# Reading a nanobody interface, one mutant at a time

The target was a bacterial anti-sigma factor antagonist: MTISTKISNDGKELTIKVEGRFDFNAHREFRAAYEQAKSNSTKFVVDMAETDYMDSSALGMLLLLREKVGGDNANISIVKCKPEIRQIFDISNFKHMFHIE

The starting binder was a nanobody: DVQLVESGGGLVQPGGSLRLSCAASGDISSALWMGWYRQAPGKQRELVATILSSGTTYYADSVKGRFTISRDNAKNTVYLQMNSLRPEDTAVYYCNALYEDDDGDAAEYWGQGTLVTVSS

The predicted pose of the binder on its target:
């Protein structure tokens, strides 16, 4: 599992890329990625192009991200999901809380 | 180690109600989240409802408006109130909790499951 981040030139968009397994072992690094100090980001992108596995704990980690960055006002996109992973989001009501692309 | 013990499952007619309980040996107020998953025969385990440490709740589309997750910190118990039950709600229901240790690493716990059967 590898987590990397990129902040846009204007500082408004944070991209978190998750490679490999997105499970409870990723919690510490995923939290660190969105808790970067003094960020003024208003848009968050979770890039799952290289995510090969996701389980129930990953859903909880995404919910914690949402709560931290704005709750009902959060602007979070989850992008490039493989089909099996997209199906998990469809059954978990995530399309109402996240932009699934 | 935290132990989670589910109870409250059983046989119920369509349109009926059940309340599931998940008793925890650890302090549930310190969990990052607790939740309920279910697995029907031949299907993947799916998230039903989650309650975060803040009290914020989330529900799957298939159960929203019919199921309510809640917790009682004094009893160290999380509940799932299931109303307007349908045959498609038939599954083994599992309690789940995620705790954070002092190093910031996660520890995930699961109960053994309680069977809910909705049939006339």
């Amino acid at each position: 599992m590898t987590i990397s981040t990129k902040i846009s030139n204007d500082g408004k968009e944070l991209t978190i890329k998750v490679e490999g397994r997105f499970d409870f072992n990723a919690h510490r690094e995923f939290r660190a990625a969105y808790e970067q100090a003094k960020s003024n980001s208003t848009k968050f992108v979770v890039d799952m192009a290289e995510t090969d596995y996701m389980d129930s704990s990953a859903l909880g980690m995404l919910l914690l991200l949402r709560e931290k960055v704005g709750g009902d006002n959060a602007n979070i996109s989850i992008v490039k999901c493989k089909p099996e992973i997209r199906q998990i989001f469809d059954i978990s009501n995530f399309k109402h809380m996240f932009h699934i692309e | 180690d935290v132990q989670l013990v589910e109870s409250g499952g059983g046989l119920v007619q369509p349109g009926g109600s059940l309340r599931l309980s998940c008793a925890a040996s650890g302090d549930i107020s310190s969990a990052l989240w607790m939740g309920w998953y279910r697995q029907a025969p031949g299907k993947q385990r799916e998230l039903v409802a989650t309650i975060l440490s803040s009290g914020t709740t989330y529900y799957a589309d298939s159960v929203k408006g019919r199921f309510t997750i809640s917790r009682d910190n004094a009893k160290n118990t999380v509940y799932l109130q299931m109303n307007s039950l349908r045959p498609e709600d038939t599954a083994v229901y599992y309690c789940n909790a995620l705790y954070e240790d002092d190093d910031g690493d996660a520890a995930e716990y699961w109960g053994q499951g309680t069977l809910v059967t909705v049939s006339s």

The site was mostly helical. Its middle ran from target S56 to E67, where small S57 and G60 lay among the greasy side chains of L59, M61, L63 and L64. One flank carried F24, H27, R28 and R31, and the other included N93, F94 and M97. The nanobody covered the middle with CDR1, CDR2 and part of its framework, while CDR3 reached toward the F24 flank. Residues are numbered sequentially along each chain, not by an antibody scheme.

Every structure and outcome here is a prediction from a model, and none has been checked by experiment. Each mutant was built on the working design, the best one up to that point, and compared with it.

## The flanks of the site

The first edit was Y to F at position 58, in CDR2. The tyrosine lay against target L63, R66 and M97 and hydrogen-bonded to R66. With the edit in place, the binder was predicted to hold the target more loosely, so Y58 stayed. The mutant had no reliable pose. Losing the hydroxyl may have cost an anchor that this early interface needed.

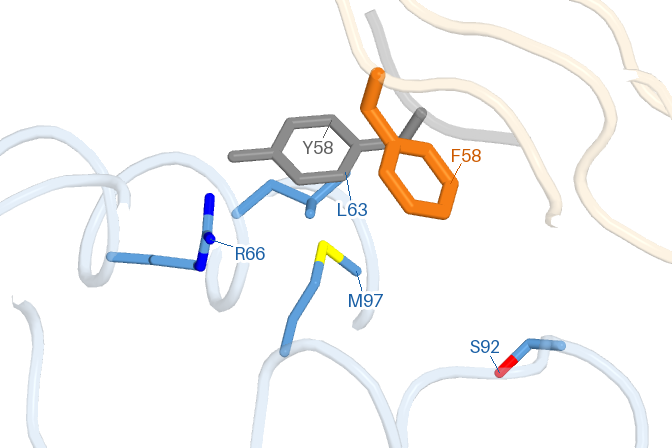
Y to F at position 58 near target L63, R66, S92 and M97, with the old side chain gray, the new one orange and target residues blue. Dashes in these pictures mark polar contacts in a single prediction; the text counts only contacts that most of the models share.

Next came A to K at position 106, in CDR3, where the alanine rested on target F24 and H27. The computed outcome was strongly negative for binding, and the edit was dropped. The model could not place this mutant with confidence. A long, charged lysine probably fitted badly so close to those rings.

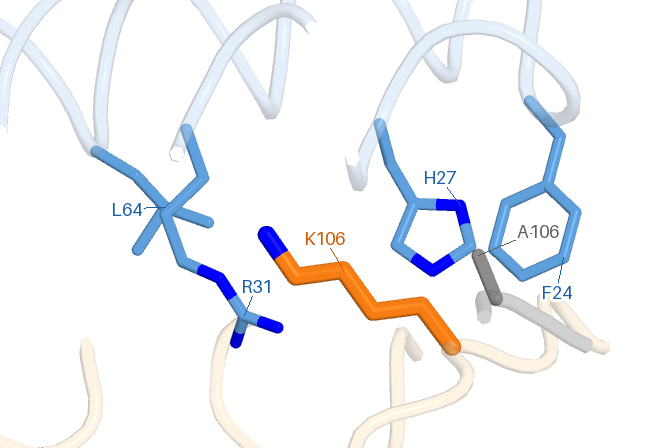
A to K at position 106, with target F24, H27, R31 and L64.

Consider G to K at position 104, a CDR3 glycine that only grazed target H27, R28 and R31. This edit tended to leave predicted binding alone and was not kept. The lysine came near the like charge of R31, apparently at little cost in this version of the loop.

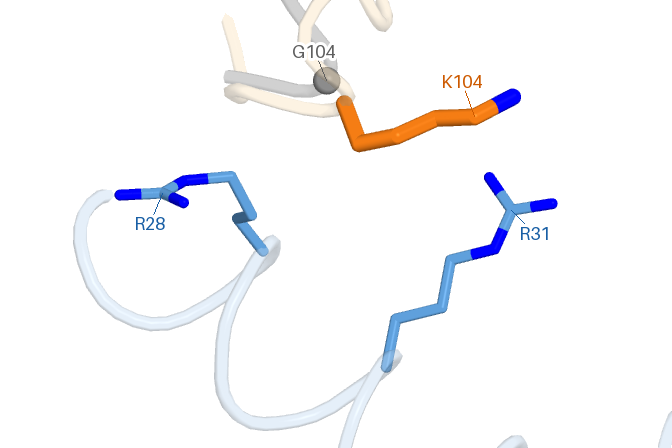
G to K at position 104, with target R28 and R31.

The opposite charge followed, G to D at position 104, replacing the same lightly engaged glycine. The outcome was no real change in modelled binding, and G104 remained. The aspartate leaned on target R31 and formed a salt bridge with it. Exposed charge pairs often gain little because water competes for both partners, which may have been the case here.

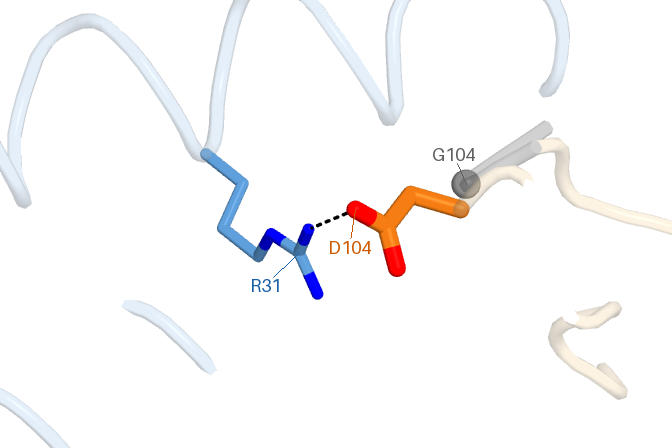
G to D at position 104, with target R31.

## The central helix and its neighbors

In CDR1, W33 covered target S57, G60, M61 and L64. Once W to F at position 33 was made, the binder was predicted to grip more tightly, and this became the working design. F33 kept S57, G60 and L64 but gave up M61. Meanwhile, binder L98 reached target F24, and binder E108 hydrogen-bonded to target S57. The smaller ring probably let its neighbors settle closer.

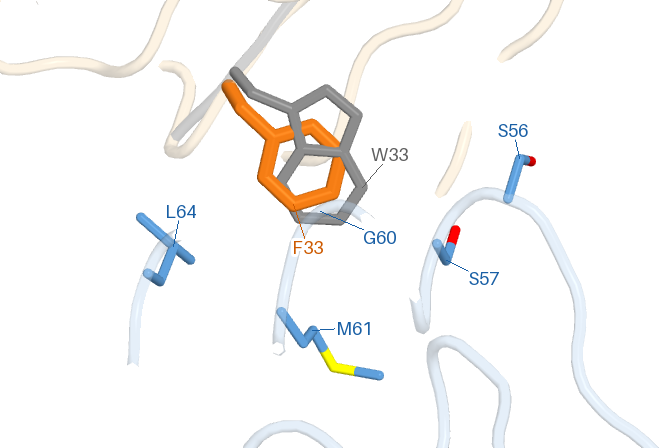
W to F at position 33, with target S56, S57, G60, M61 and L64.

F to Y at position 33 added a hydroxyl to the ring sitting on target S57, G60 and L64. The computed result was negative for binding, and F33 stayed. Tyrosine held only G60. Binder L52 also lost target L64, and binder L98 and A106 lost target F24. The hydroxyl likely had neither room nor a good partner.

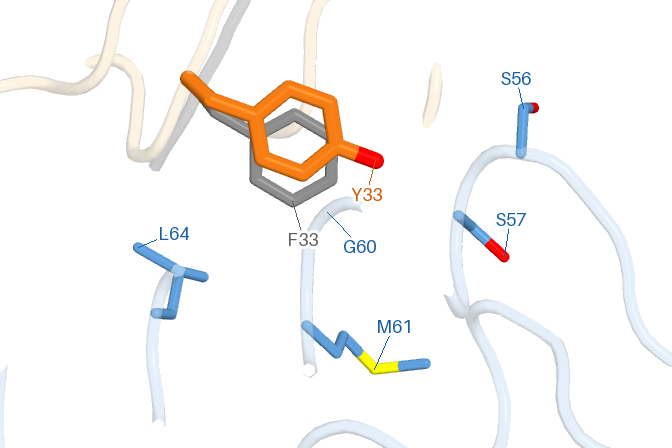
F to Y at position 33, with target S56, S57, G60, M61 and L64.

Take F to H at position 33, a smaller, more polar ring for that same patch. It tended to weaken predicted binding and was set aside. Histidine retained target G60 and L64 but not S57, and the L98 and E108 contacts that had arrived with F33 disappeared. Of the rings tried, a compact, wholly nonpolar one seemed to suit this surface best.

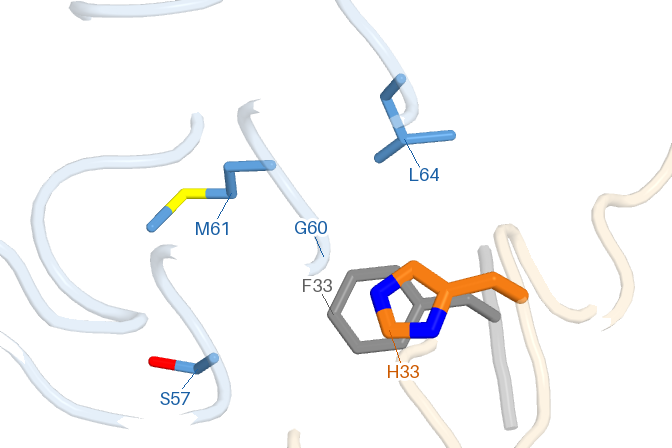
F to H at position 33, with target S57, G60, M61 and L64.

The next edit was L to F at position 98, in CDR3, where the leucine touched only target F24. The outcome was a predicted gain in binding, and F98 joined the working design. The ring spanned target F24, H27, S57 and M61, linking the flank to the central helix. That broad coverage apparently outweighed a few lost contacts, including binder L32 with target H27 and binder F33 with target S57.

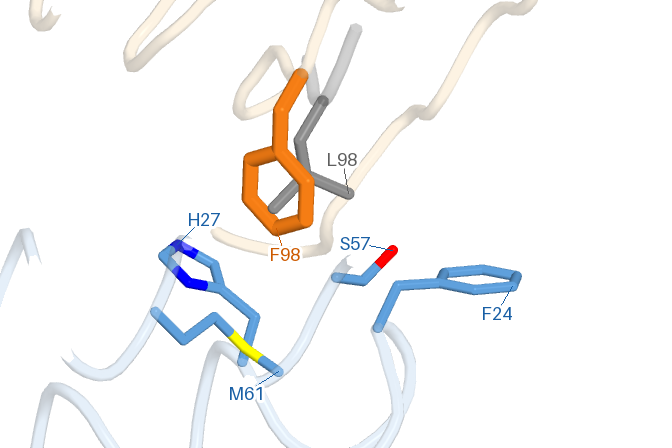
L to F at position 98, with target F24, H27, S57 and M61.

## Across the binding face

Y to F at position 58 then returned in this new setting, with the tyrosine touching target L63 and M97 and still bonded to R66. With the edit made, the binder was expected to bind about as before, so Y58 remained. Phenylalanine lost the hydrogen bond but lay against target L63, F94 and M97. With more packing elsewhere, the hydroxyl may have become dispensable.

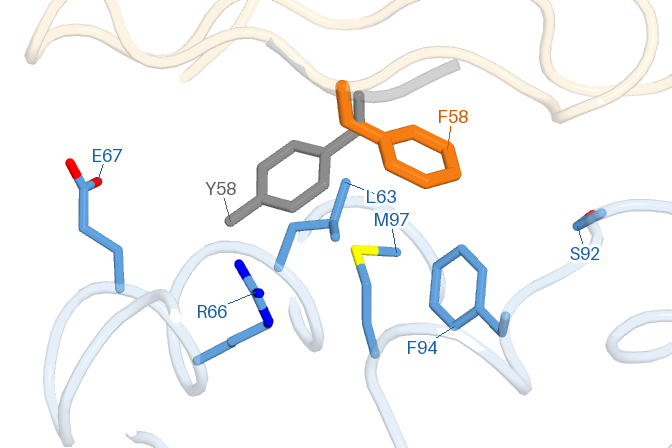
Y to F at position 58, with target L63, R66, E67, S92, F94 and M97.

One mutant combined F to M at position 33, T to I at position 50 and E to Y at position 108. Beforehand, F33 touched target G60 and L64, T50 touched L63, and E108 hydrogen-bonded to S57. The computed effect on binding was unfavorable, and none of these edits was kept.

M33 and I50 retained the old partners, while Y108 lay on target F24 and S57 and bonded to S56 and the S57 backbone. However, binder F98 lost target F24, binder L47 lost target L59, and binder L52 lost target L63. The tyrosine may have competed with F98, but no single edit could be blamed.

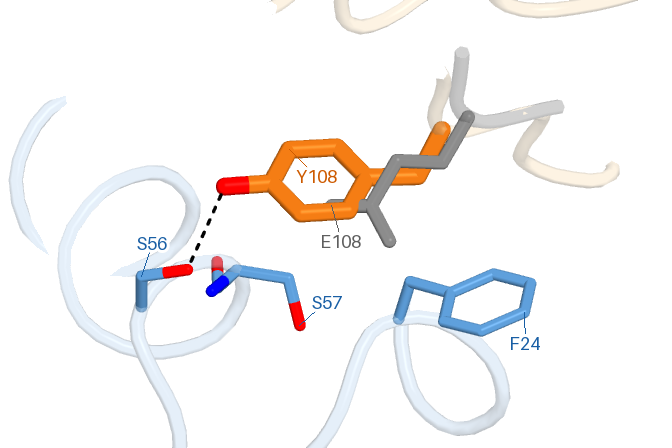
E to Y at position 108, with target F24, S56 and S57.

Now consider A to G at position 106, which removed the methyl group resting on target F24 and H27. This tended to improve predicted binding and was carried forward. Glycine hardly met either ring, but binder F33 regained target S57, and binder E108 bonded to target S56 despite nearing the like charge of D55. Together with the lysine result, this suggested that minimal bulk here helped the surrounding residues seat.

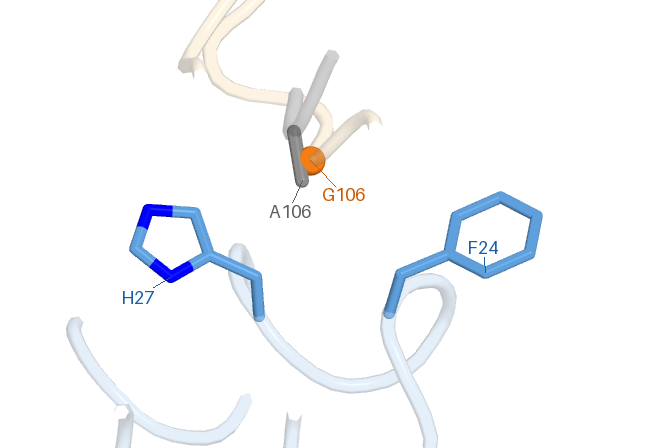
A to G at position 106, with target F24 and H27.

F to L at position 98 took away the ring spanning target F24, H27, S57 and M61. The outcome was a loss of modelled binding, so F98 stayed. Leucine reached only M61. Binder L32 and E108 picked up target H27 and F24 respectively, but E108 lost its bonds to S56 and the S57 backbone. The neighbors apparently could not substitute for a broad aromatic side chain.

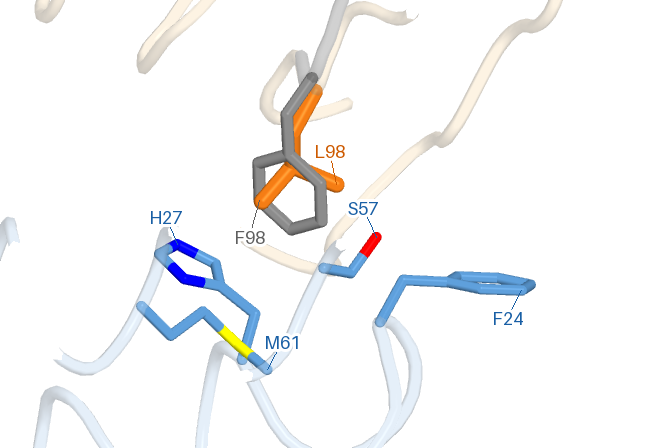
F to L at position 98, with target F24, H27, S57 and M61.

## CDR2 and CDR3 at the rim

Another mutant brought together S to K at position 53, Y to F at position 58 and A to S at position 107. S53 and A107 had no lasting contact with the target, while Y58 lay on target L63, R66 and M97 and bonded to R66. With all three edits, the binder was predicted to bind more tightly, and they entered the working design.

K53 and S107 made no lasting contact either, and F58 kept only L63 and M97. The contacts did not explain the gain, and it could not be credited to any one edit.

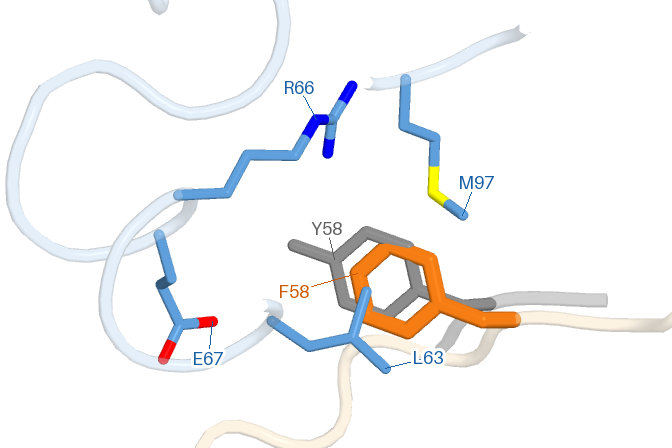
Y to F at position 58, with target L63, R66, E67 and M97.

E to T at position 100 shortened a CDR3 residue that touched and hydrogen-bonded to target H27 and formed a salt bridge with R31. Computed binding fell sharply, and E100 was retained. No dependable pose emerged. Threonine lacks both the reach and the charge of glutamate, so the loop probably lost an important anchor.

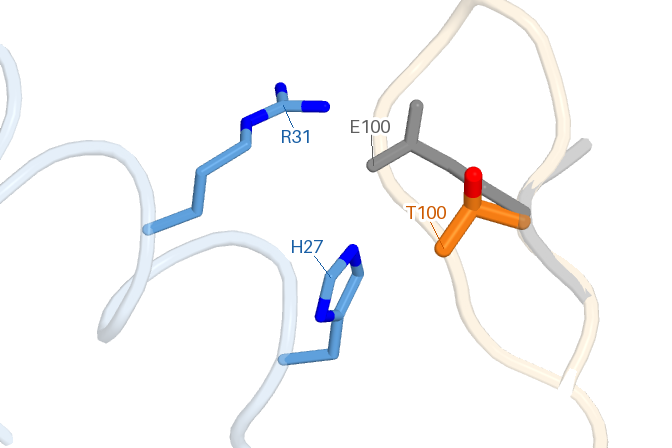
E to T at position 100, with the mutant laid onto the earlier design's pose beside target H27 and R31.

Take G to N at position 104, where the glycine still just brushed target H27, R28 and R31. The edit tended to worsen predicted binding and was discarded. Asparagine touched R28 and hydrogen-bonded to R31, but binder F98 lost target M61, binder E100 lost its packing on target H27, and binder E108 lost a bond to target S57. The loop, edited since the earlier substitutions here, may have grown less tolerant of a side chain.

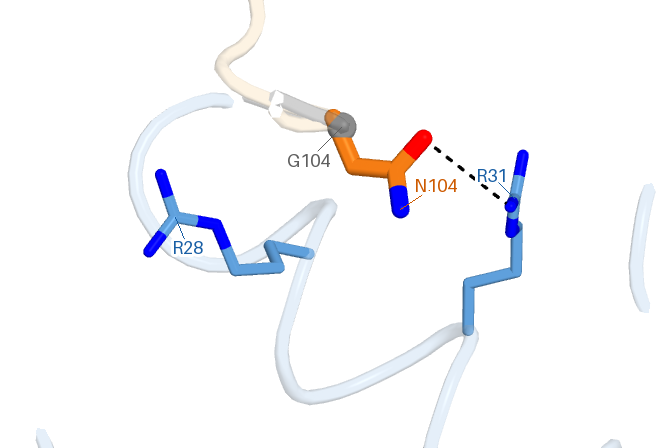
G to N at position 104, with target R28 and R31.

In CDR2, L to I at position 52 reshaped a side chain lying on target L63 and E67. The outcome was a large predicted loss of binding, and L52 stayed. Isoleucine kept both partners, yet binder Y37 lost its bond to the target S56 backbone, binder T50 lost target L63, and binder F98 lost target H27. CDR1 gained contacts with target F24 and H27. Branching nearer the backbone may have shifted the whole binding face.

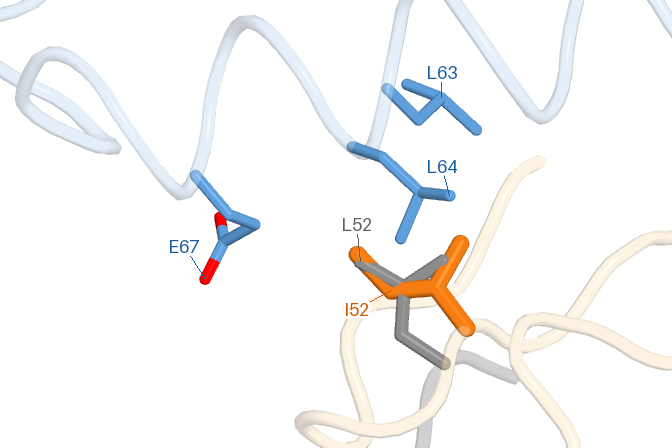
L to I at position 52, with target L63, L64 and E67.

Nearby, S to Y at position 54 replaced a serine hydrogen-bonded to target E67. With this edit, the binder was expected to bind far more loosely, so S54 was kept. Tyrosine found no stable contact, and binder F98 lost target M61. Its hydroxyl presumably sat too far from the backbone to stand in for serine's.

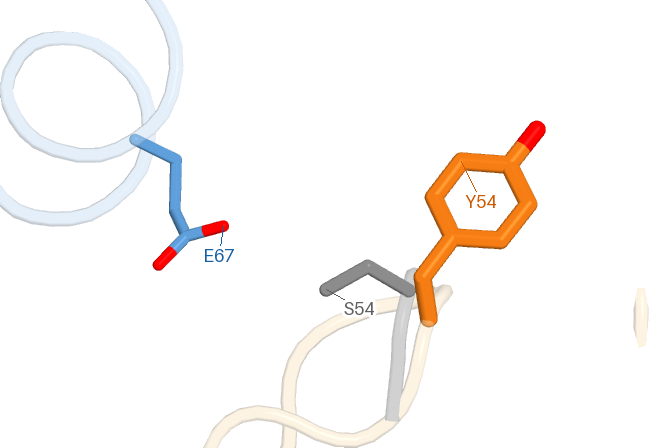
S to Y at position 54, with target E67.

G to D at position 104 was also tried in this background, again replacing the glycine that skimmed target H27, R28 and R31. The computed outcome was strongly negative for binding, and G104 stayed. This time the aspartate formed no salt bridge and merely grazed R28. Binder L32 traded target L64 for F24 and H27, while binder F98 lost target H27 and M61. An edit once tolerated now seemed to unseat the interface, perhaps because the altered loop relied on glycine's flexibility.

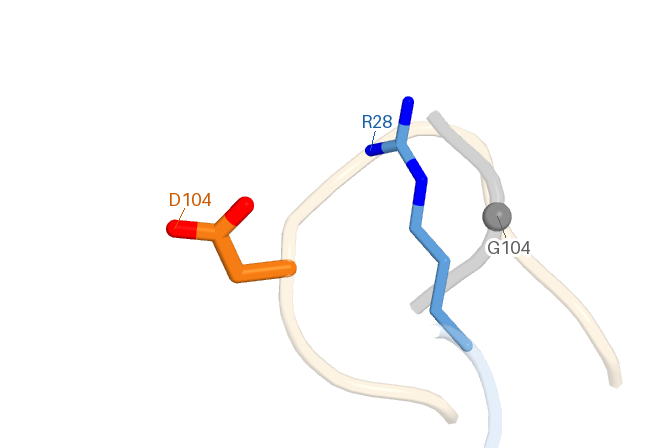
G to D at position 104, with the old binder laid onto the new pose beside target R28.

## What this target wants

The best design carried F33, K53, F58, F98, G106 and S107: DVQLVESGGGLVQPGGSLRLSCAASGDISSALFMGWYRQAPGKQRELVATILKSGTTFYADSVKGRFTISRDNAKNTVYLQMNSLRPEDTAVYYCNAFYEDDDGDGSEYWGQGTLVTVSS

It was predicted to bind far better than the start, with a confidently modelled interface.

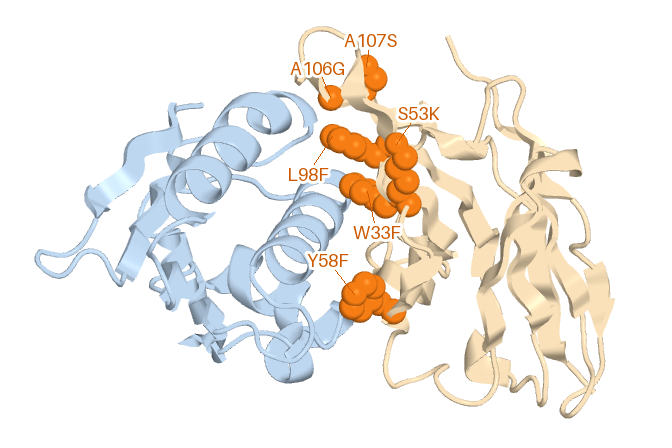
The whole final complex, with the target pale blue, the binder pale orange and the side chains that differ from the start as orange spheres.

The predictions favored a nonpolar core: phenylalanine at binder position 33 over target G60 and L64, another at 98 spanning target F24 and M61, and leucine at 52 on target L63. Position 58 covered target L63 and M97 with an aromatic ring, whose need for a hydroxyl depended on the background.

Around that core, they favored well-placed polar partners, especially binder E100 for target H27 and R31, and binder S54 for target E67, which T56 also bonded. Binder Y37 and E108 held the target's S56 and S57 end, and binder D105 paired with target R28, though these roles were not tested in isolation. Glycine was preferred at binder position 106, and nothing tried at 104 beat it.

The predictions argued against larger or more polar rings at binder position 33, isoleucine at 52, bulk at 54 or 106, and a short, neutral residue at 100. New contacts tended not to pay when they came at the expense of the core packing.